Researcher: The binder covers a largely hydrophobic surface on adenylyl-sulfate kinase from Macrococcus, formed by an N-terminal helix, nearby loops, a strand and the C-terminal end.

The target sequence is: MRFNIGDISMILNNQLRVIWINGAFGVGKTTVANLLKVKIINSIIFDPEIAGTMLNKIYPEEMKKENFQDYIEWRNINNEILRKLIEGTDKIIIIPMTITNLNYYQEIISGLNSKIIRQFLLVADDYILIDRLNSRNESDRWPYDQINHCIRSFESIDFGTRIDTNVMNLDSIVEVIIESIK

The starting 64-residue minibinder is: QNVLPLSEEFLELGEFIKEYVEERPDEISEEAYEHYEKVKEAVEEDDAVKFRRYARKWEKAVLQ

This is the structural model for those sequences.
Amino acid sequence: MRFNIGDISMILNNQLRVIWINGAFGVGKTTVANLLKVKIINSIIFDPEIAGTMLNKIYPEEMKKENFQDYIEWRNINNEILRKLIEGTDKIIIIPMTITNLNYYQEIISGLNSKIIRQFLLVADDYILIDRLNSRNESDRWPYDQINHCIRSFESIDFGTRIDTNVMNLDSIVEVIIESIK
Amino acid sequence: QNVLPLSEEFLELGEFIKEYVEERPDEISEEAYEHYEKVKEAVEEDDAVKFRRYARKWEKAVLQ
Repeated sequence: MRFNIGDISMILNNQLRVIWINGAFGVGKTTVANLLKVKIINSIIFDPEIAGTMLNKIYPEEMKKENFQDYIEWRNINNEILRKLIEGTDKIIIIPMTITNLNYYQEIISGLNSKIIRQFLLVADDYILIDRLNSRNESDRWPYDQINHCIRSFESIDFGTRIDTNVMNLDSIVEVIIESIK
Repeated sequence: QNVLPLSEEFLELGEFIKEYVEERPDEISEEAYEHYEKVKEAVEEDDAVKFRRYARKWEKAVLQ
């Protein structure tokens, strides 16, 4: 390829910047993200749940939605923060987040070059997910209530590379992701 | 360990930057040369994130 000076920024903007780790509650998204952060120098974790918790703390009962992803503010705030992180740093951004609504996903990544985003979907059977939630002493009913919805949704959507976690340990999952992004 | 290595496109870009600097020994500002030294380090380290950072800084210094 022949380059001109003016082409450099466009070429640099095609580099991988975002690793989205999707999957049902209990599948191990946060643990995988933390392990990836340790192995990928110059990376950060961006957790979209934080804005959801914030909105739920602020909003009075009559404004609350059962799923904070249904707040347009949640989708808009996360889009703005993600765009700011991409523009403000060169770091790799690791996003551990359950998302089953692809329209919501598209709102969050709106305005970004899709080439900079690598998507992984961690999958497991419902029984395994329940067992993992129990093992971490999960006190919130919401993750348990969402398991079947997540499994059904993920059977019908395309969210990048699927990784079966039923028999694979966390180190192996991380190595699969790392080999995929090389 | 840095697990995000330079792509083929980044390696080619690194060669372009090197040739540009070598062809212009008296025209490259001290700032641009300092960034170029970091670009060379990123290539040796196979570090795509460092490469992107300093190639962008190099470009800005050359174009100012």

Modeller: Every structure, gain, loss and tie here is a computational estimate rather than a measurement. Each variant is compared with the parent sequence, meaning the best design so far.

Researcher: Binder Val49, in helix 3, rests against target Asn42, Asp90 and Ile92. Following V49Q, how does binding compare?

Modeller: It is predicted to be comparable, so the change is not kept. Gln49 hydrogen-bonds to the backbone of target Asn42 and Asp90, which may only repay the cost of shedding water.

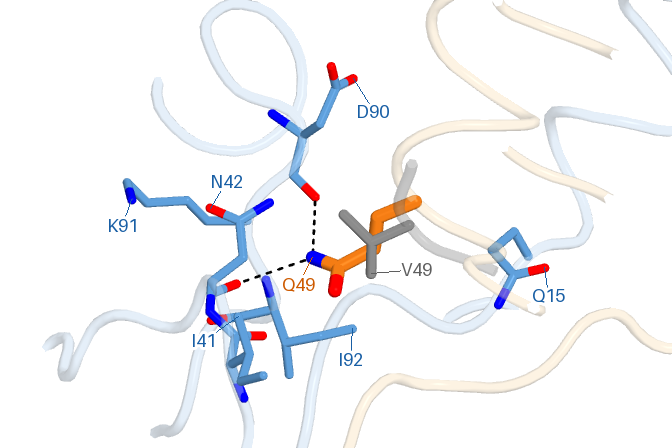
V49Q is shown near target Asn42, Asp90 and Ile92, with the old side chain gray, the new one orange and target residues blue. Each close-up shows one of several predicted models, with close polar atoms joined by dashes; the discussion ignores those that don't recur across predictions.

Researcher: Binder Val3 touches target Ile40 and Ile178, while binder Phe10, Leu13 and Glu59 line the target's N-terminal helix. What happens to affinity with V3A, F10M, L13K and E59A?

Modeller: Predicted affinity falls sharply, and no reliable binding arrangement emerges. Placing lysine among target Phe3, Ile8 and Leu12 is a plausible cause, though no change is isolated.

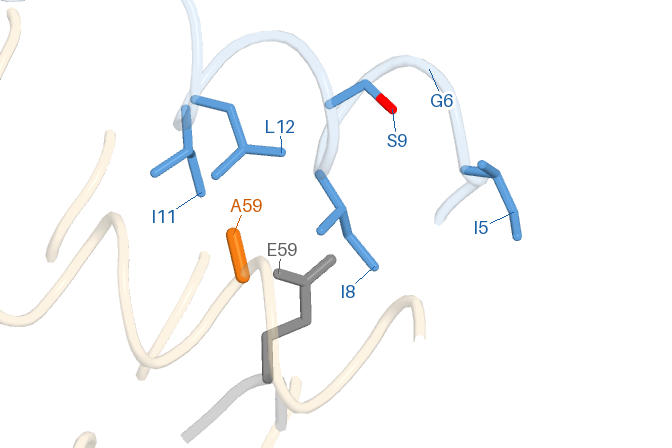
E59A is shown near target Ile8 and Ser9.

Researcher: Binder Asn2 grazes the target, Leu13 sits among its hydrophobic residues, and Arg53 and Arg56 meet target Asp90 and Asn13, respectively. Would a variant with N2S, L13F, R53W and R56V beat the parent sequence?

Modeller: Probably not; it is predicted to fall far short. Its placement is uncertain, so crowding by the aromatic rings and loss of Arg56's hydrogen bond are only possible explanations.

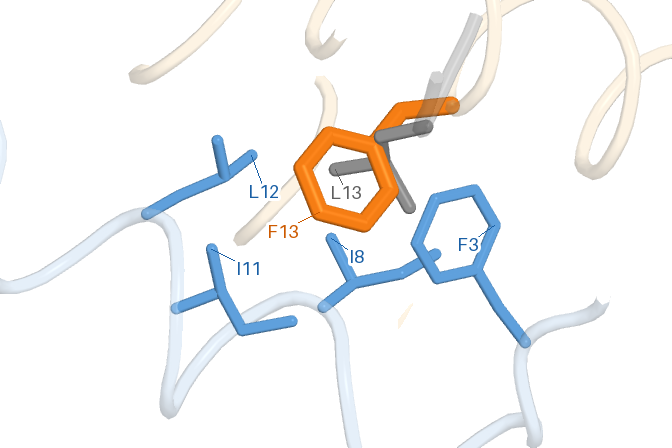
L13F is shown near target Phe3, Ile8, Ile11 and Leu12.

Researcher: Binder Leu4, following Asn2 and Val3 in the N-terminal loop, contacts target Gln15, Leu16 and Ile92, and binder Glu12 touches target Phe3. Do N2L, V3L, L4I and E12K reduce affinity?

Modeller: Yes, they reduce predicted affinity. Binder Leu2 makes backbone hydrogen bonds with target Lys39 and Ile41, and binder Ile4 meets target Ile40, Ile92 and Ile181. However, binder Arg52 loses its hydrogen bond to target Leu12 and its contact with Gln15, so the rearranged loop may carry a cost elsewhere.

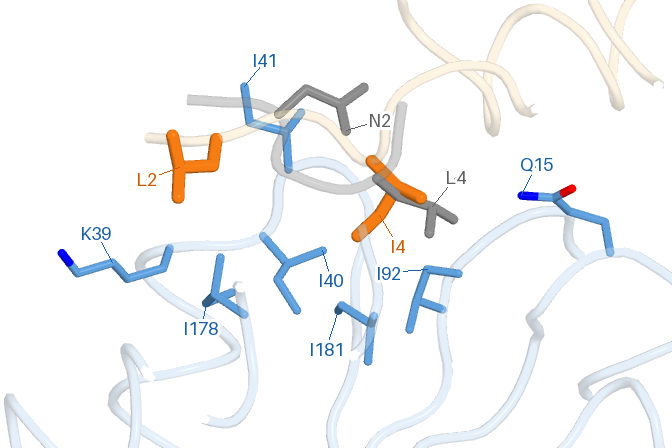
L4I and N2L are shown near target Lys39, Ile40, Ile41 and Ile92.

Researcher: Binder Phe16 and Tyr20 cover target Ile5, binder Gln1 makes little contact, and Arg56 bonds to target Asn13. Following Q1D, F16R, Y20R and R56M, how does binding compare?

Modeller: It is predicted to be far worse, with no dependable model of the complex. Two arginines probably make a poor cover for a hydrophobic patch.

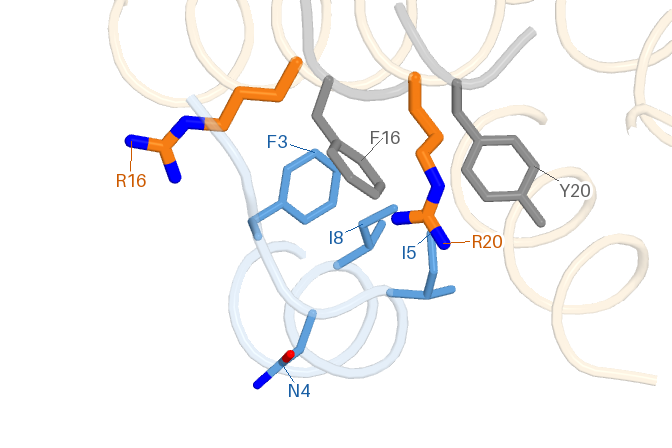
F16R and Y20R are shown near target Phe3, Ile5 and Ile8.

Researcher: Binder Leu13 and Ala55 both touch target Leu12, while Tyr20 and Arg56 meet target Ile5 and Asn13. What happens to affinity with L13K, Y20F, A55Y and R56F?

Modeller: Computed affinity drops steeply, and the binder cannot be placed with confidence. A buried charge, a crowded tyrosine or the missing arginine could each contribute.

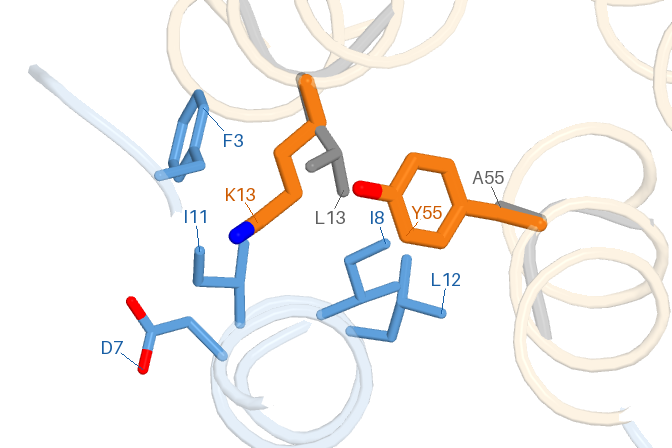
L13K and A55Y are overlaid on the parent sequence's pose near target Phe3, Ile8 and Leu12.

Researcher: Binder Arg52 contacts target Leu12 and Gln15 and forms a salt bridge with Asp90, near target Arg17. Binder Trp58 covers target Ile5 and Ile8, Val49 adjoins target Asn42, and binder Ser7 has no stable contact. Would S7T, V49Q, R52M and W58F beat the parent sequence?

Modeller: Most likely, yes. Predicted binding improves, and this becomes the parent sequence. Met52 and Phe58 retain packing on the target helix, Gln49 bonds to the backbone of target Asn42, and Thr7 stays free. Methionine may help by removing repulsion from target Arg17, but the changes arrive together, and V49Q alone is neutral.

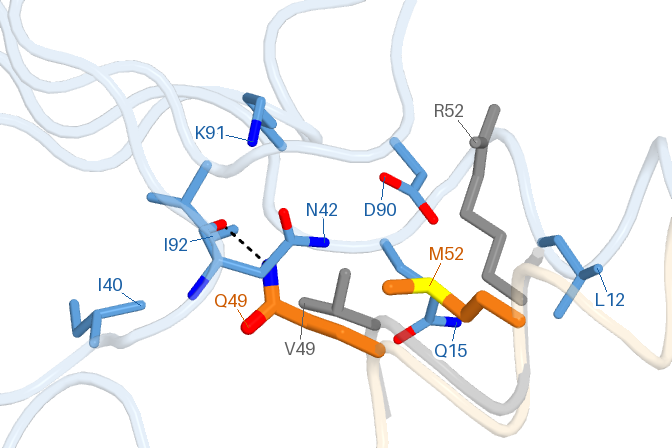
R52M and V49Q are shown near target Leu12, Gln15, Asn42 and Asp90.

Researcher: Binder Phe16 lies across target Phe3, Asn4 and Ile5. Does F16S reduce affinity?

Modeller: No, predicted affinity stays about level, and the parent sequence stands. Ser16 touches only target Phe3, but new contacts, including binder Tyr20 on that same residue, may compensate.

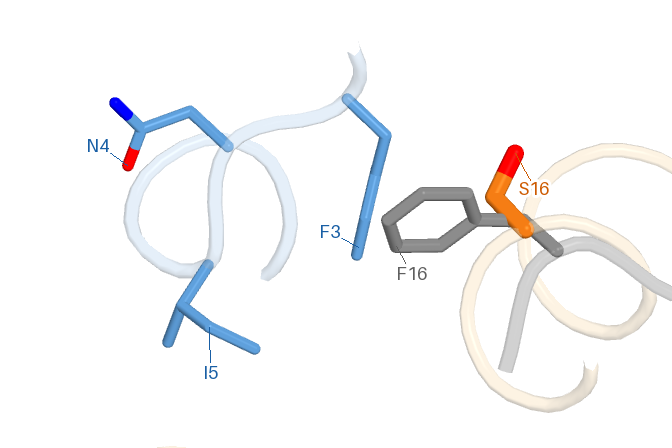
F16S is shown near target Phe3, Asn4 and Ile5.

Researcher: Binder Tyr20 leans on target Ile5. Following Y20W, how does binding compare?

Modeller: Modelled binding is comparable, so Tyr20 stays. Tryptophan touches the same residue, suggesting that the larger ring finds nothing more to cover.

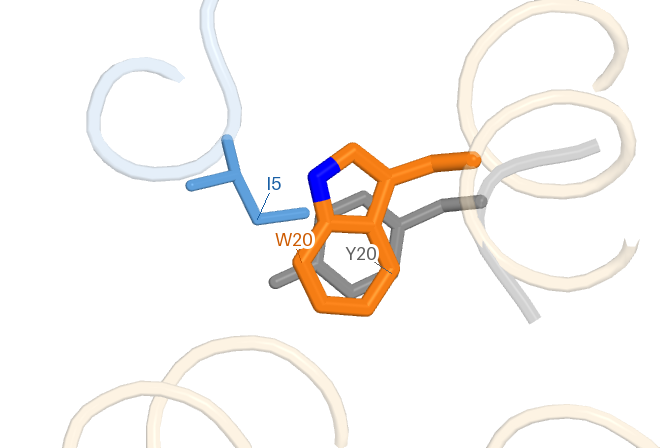
Y20W is shown beside target Ile5.

Researcher: Binder Val3 now touches target Lys39 and Ile178, while binder Phe16, Arg56 and Phe58 flank the target's N-terminal helix. What happens to affinity with V3L, F16Q, R56V and F58W?

Modeller: Predicted affinity falls a long way, leaving no trustworthy structure. Since position 16 tolerates serine and Trp58 fits in the starting design, suspicion leans toward losing Arg56's contacts with target Leu12 and Asn13.

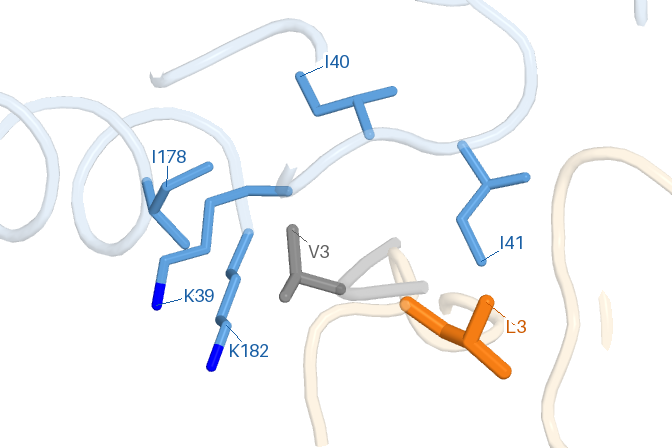
V3L is overlaid on the parent sequence's pose near target Lys39 and Ile178.

Researcher: Binder Leu4 meets target Ile92 and Ile181. Along the target helix, binder Glu9 touches Ile11, Phe10 touches Leu12 and Gln15, and Val62 touches Ile5. Would L4F, E9R, F10L and V62A beat the parent sequence?

Modeller: Probably not; they are predicted to be even, so nothing is kept. Binder Phe4 adds target Leu16 and Ile40, Arg9 shifts to target Phe3, Leu10 keeps only target Gln15, and Ala62 still reaches target Ile5. Gains and losses may cancel.

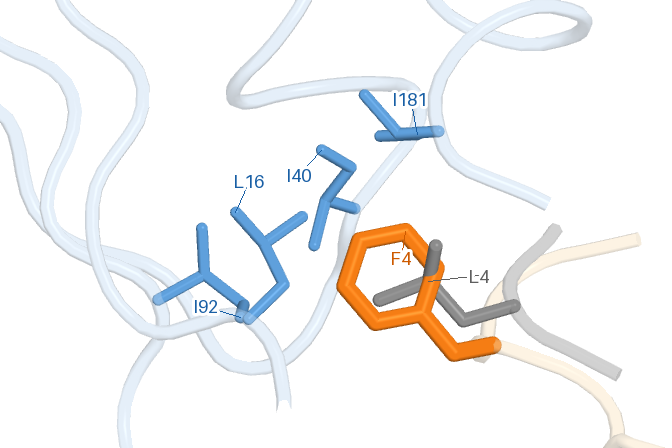
L4F is shown near target Leu16, Ile40, Ile92 and Ile181.

Researcher: Binder Pro5 touches target Lys182, Gln49 bonds to target Asn42, and binder Phe10 and Met52 share target Leu12 and Gln15. Do P5G, F10W, Q49V and M52R reduce affinity?

Modeller: Yes, the predicted reduction is large. Trp10 keeps the old contacts, but Gly5 disengages, Val49 loses the hydrogen bond, and Arg52 pairs with target Asp90 close to Arg17. A looser loop and charge repulsion may both contribute.

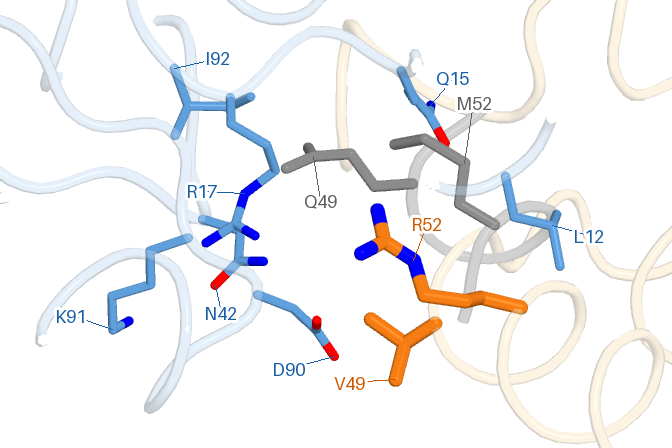
M52R and Q49V are shown near target Leu12, Arg17, Asn42 and Asp90.

Researcher: Binder Phe10 sits against target Leu12 and Gln15. Following F10L alone, how does binding compare?

Modeller: It is predicted to be far better, and this becomes the parent sequence. Leu10 touches only target Gln15, so the contacts do not explain the gain. A smaller side chain may let the helices settle together, a benefit apparently offset when L4F, E9R and V62A accompany it.

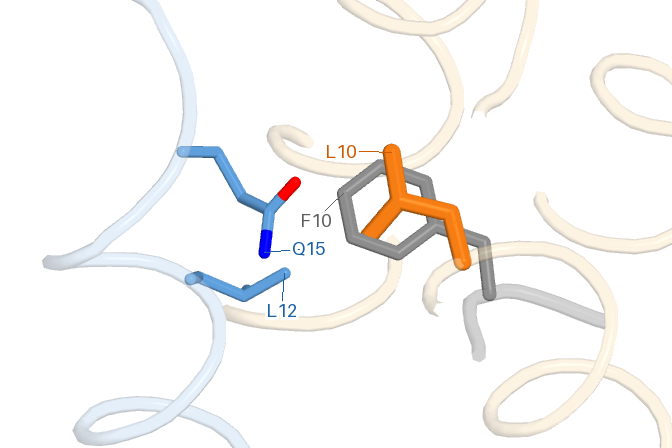
F10L is shown near target Leu12 and Gln15.

Researcher: Binder Leu4 nestles among target Ile40, Ile92 and Ile181, Glu9 bonds to target Gln15, Phe16 spans target Phe3 to Ile5, and Ala55 grazes target Ile8 and Leu12. What happens to affinity with L4F, E9Q, F16N and A55E?

Modeller: Computed affinity falls sharply. Phe4 adds target Leu16 and Gln9 keeps its bond, but Asn16 retains only target Phe3, and binder Glu59 loses a hydrogen bond to the backbone of target Ile8. Glu55 makes little contact, though its charge beside hydrophobic residues may be costly.

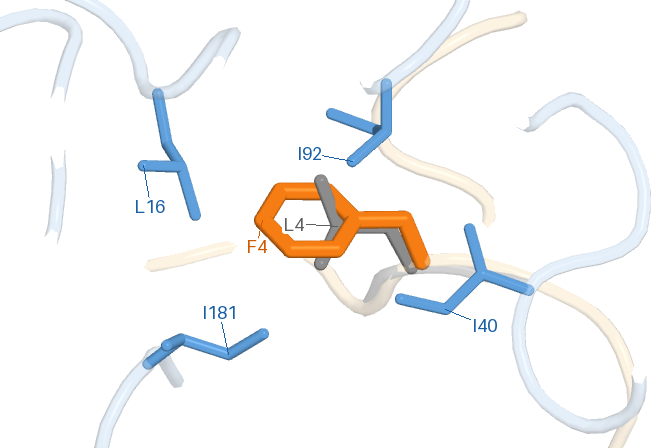
L4F is shown among target Leu16, Ile40, Ile92 and Ile181.

Researcher: Binder Gly14 has no lasting contact, while Pro5, Gln49 and Met52 meet target Lys182, Asn42 and Leu12, respectively. Would P5G, G14A, Q49V and M52R beat the parent sequence?

Modeller: Probably not; it is expected to fall far short. Neither Gly5 nor Ala14 engages the target, and Val49 loses glutamine's hydrogen bonds. Arg52 bonds to the backbone of target Asp90 without evident repulsion from Arg17. Binder Leu4 also leaves target Ile92, so a disturbed loop may be part of the cause.

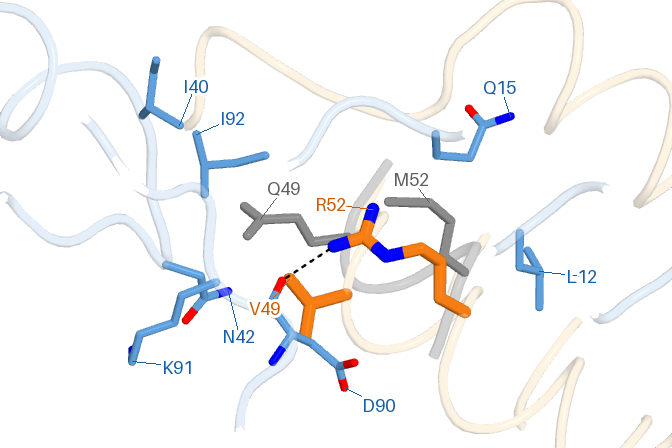
Q49V and M52R are shown near target Leu12, Asn42 and Asp90.

Researcher: Binder Leu4 sits in the target's isoleucine cluster, Thr7 now touches target Lys182, Met52 covers target Leu12 and Gln15, and Arg53 forms a salt bridge with target Asp90. Do L4I, T7S, M52R and R53K reduce affinity?

Modeller: Yes, predicted affinity is lower. Ile4 keeps the cluster and Ser7 bonds to target Gln15, but Lys53 lacks the salt bridge and Arg52 presses against target Arg17. Poorer charge pairing is a likely reason.

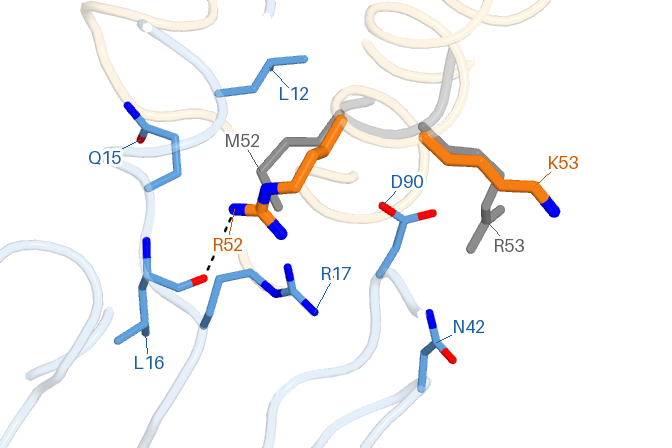
M52R and R53K are shown near target Leu12, Arg17 and Asp90.

Researcher: Binder Leu10 touches target Gln15. Following L10I, how does binding compare?

Modeller: Predicted binding is comparable, so Leu10 stays. Isoleucine keeps that contact, suggesting that either aliphatic shape fits.

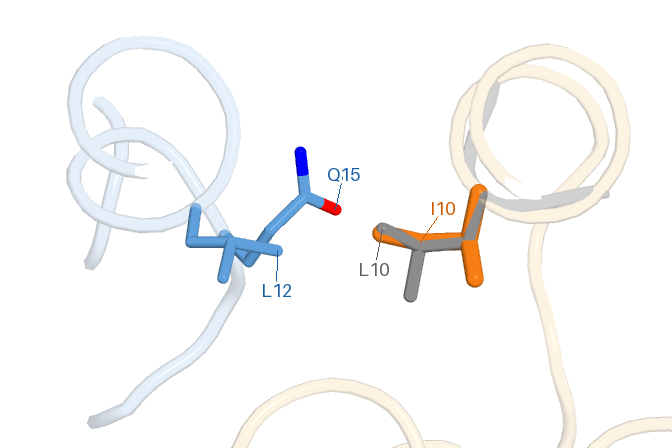
L10I is shown near target Leu12 and Gln15.

Researcher: Which design comes out best overall?

Modeller: The one carrying S7T, F10L, V49Q, R52M and W58F. It is predicted to bind far better than the start, with a confidently modelled interface.

Its sequence is: QNVLPLTEELLELGEFIKEYVEERPDEISEEAYEHYEKVKEAVEEDDAQKFMRYARKFEKAVLQ

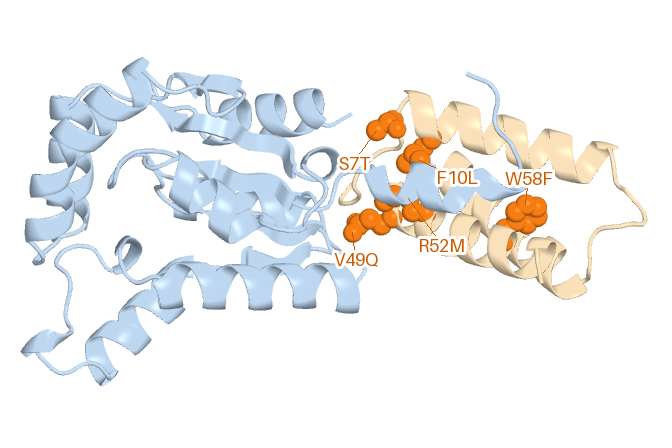
The whole complex is shown with the target pale blue, the binder pale orange and side chains that differ from the start as orange spheres.

Researcher: What does this target want from a binder?

Modeller: The predictions favor a hydrophobic cover over target Phe3, Ile5, Ile8, Ile11 and Leu12, supplied by binder Leu13, Phe16, Ile17, Tyr20, Met52, Phe58 and Val62. The clearest preference is at binder position 10, beside target Gln15, where leucine or isoleucine suits better than phenylalanine. Position 16 tolerates serine, and position 20 tolerates tryptophan.

Around that core, they favor polar partners: binder Gln49 for the backbone of target Asn42 and Asp90, Arg53 for target Asp90, Arg56 for target Asn13, and Glu59 for target Ser9. The binder's N-terminal loop adds backbone bonds to target Lys39 and Ile41, with Leu4 in the isoleucine cluster and Pro5 against target Lys182.

They disfavor replacing binder Leu13 or Arg56, putting glycine at position 5, restoring arginine at 52, or adding charge at 16, 20 or 55. Those cautions all come from combined changes, so each is less certain than the preference at position 10.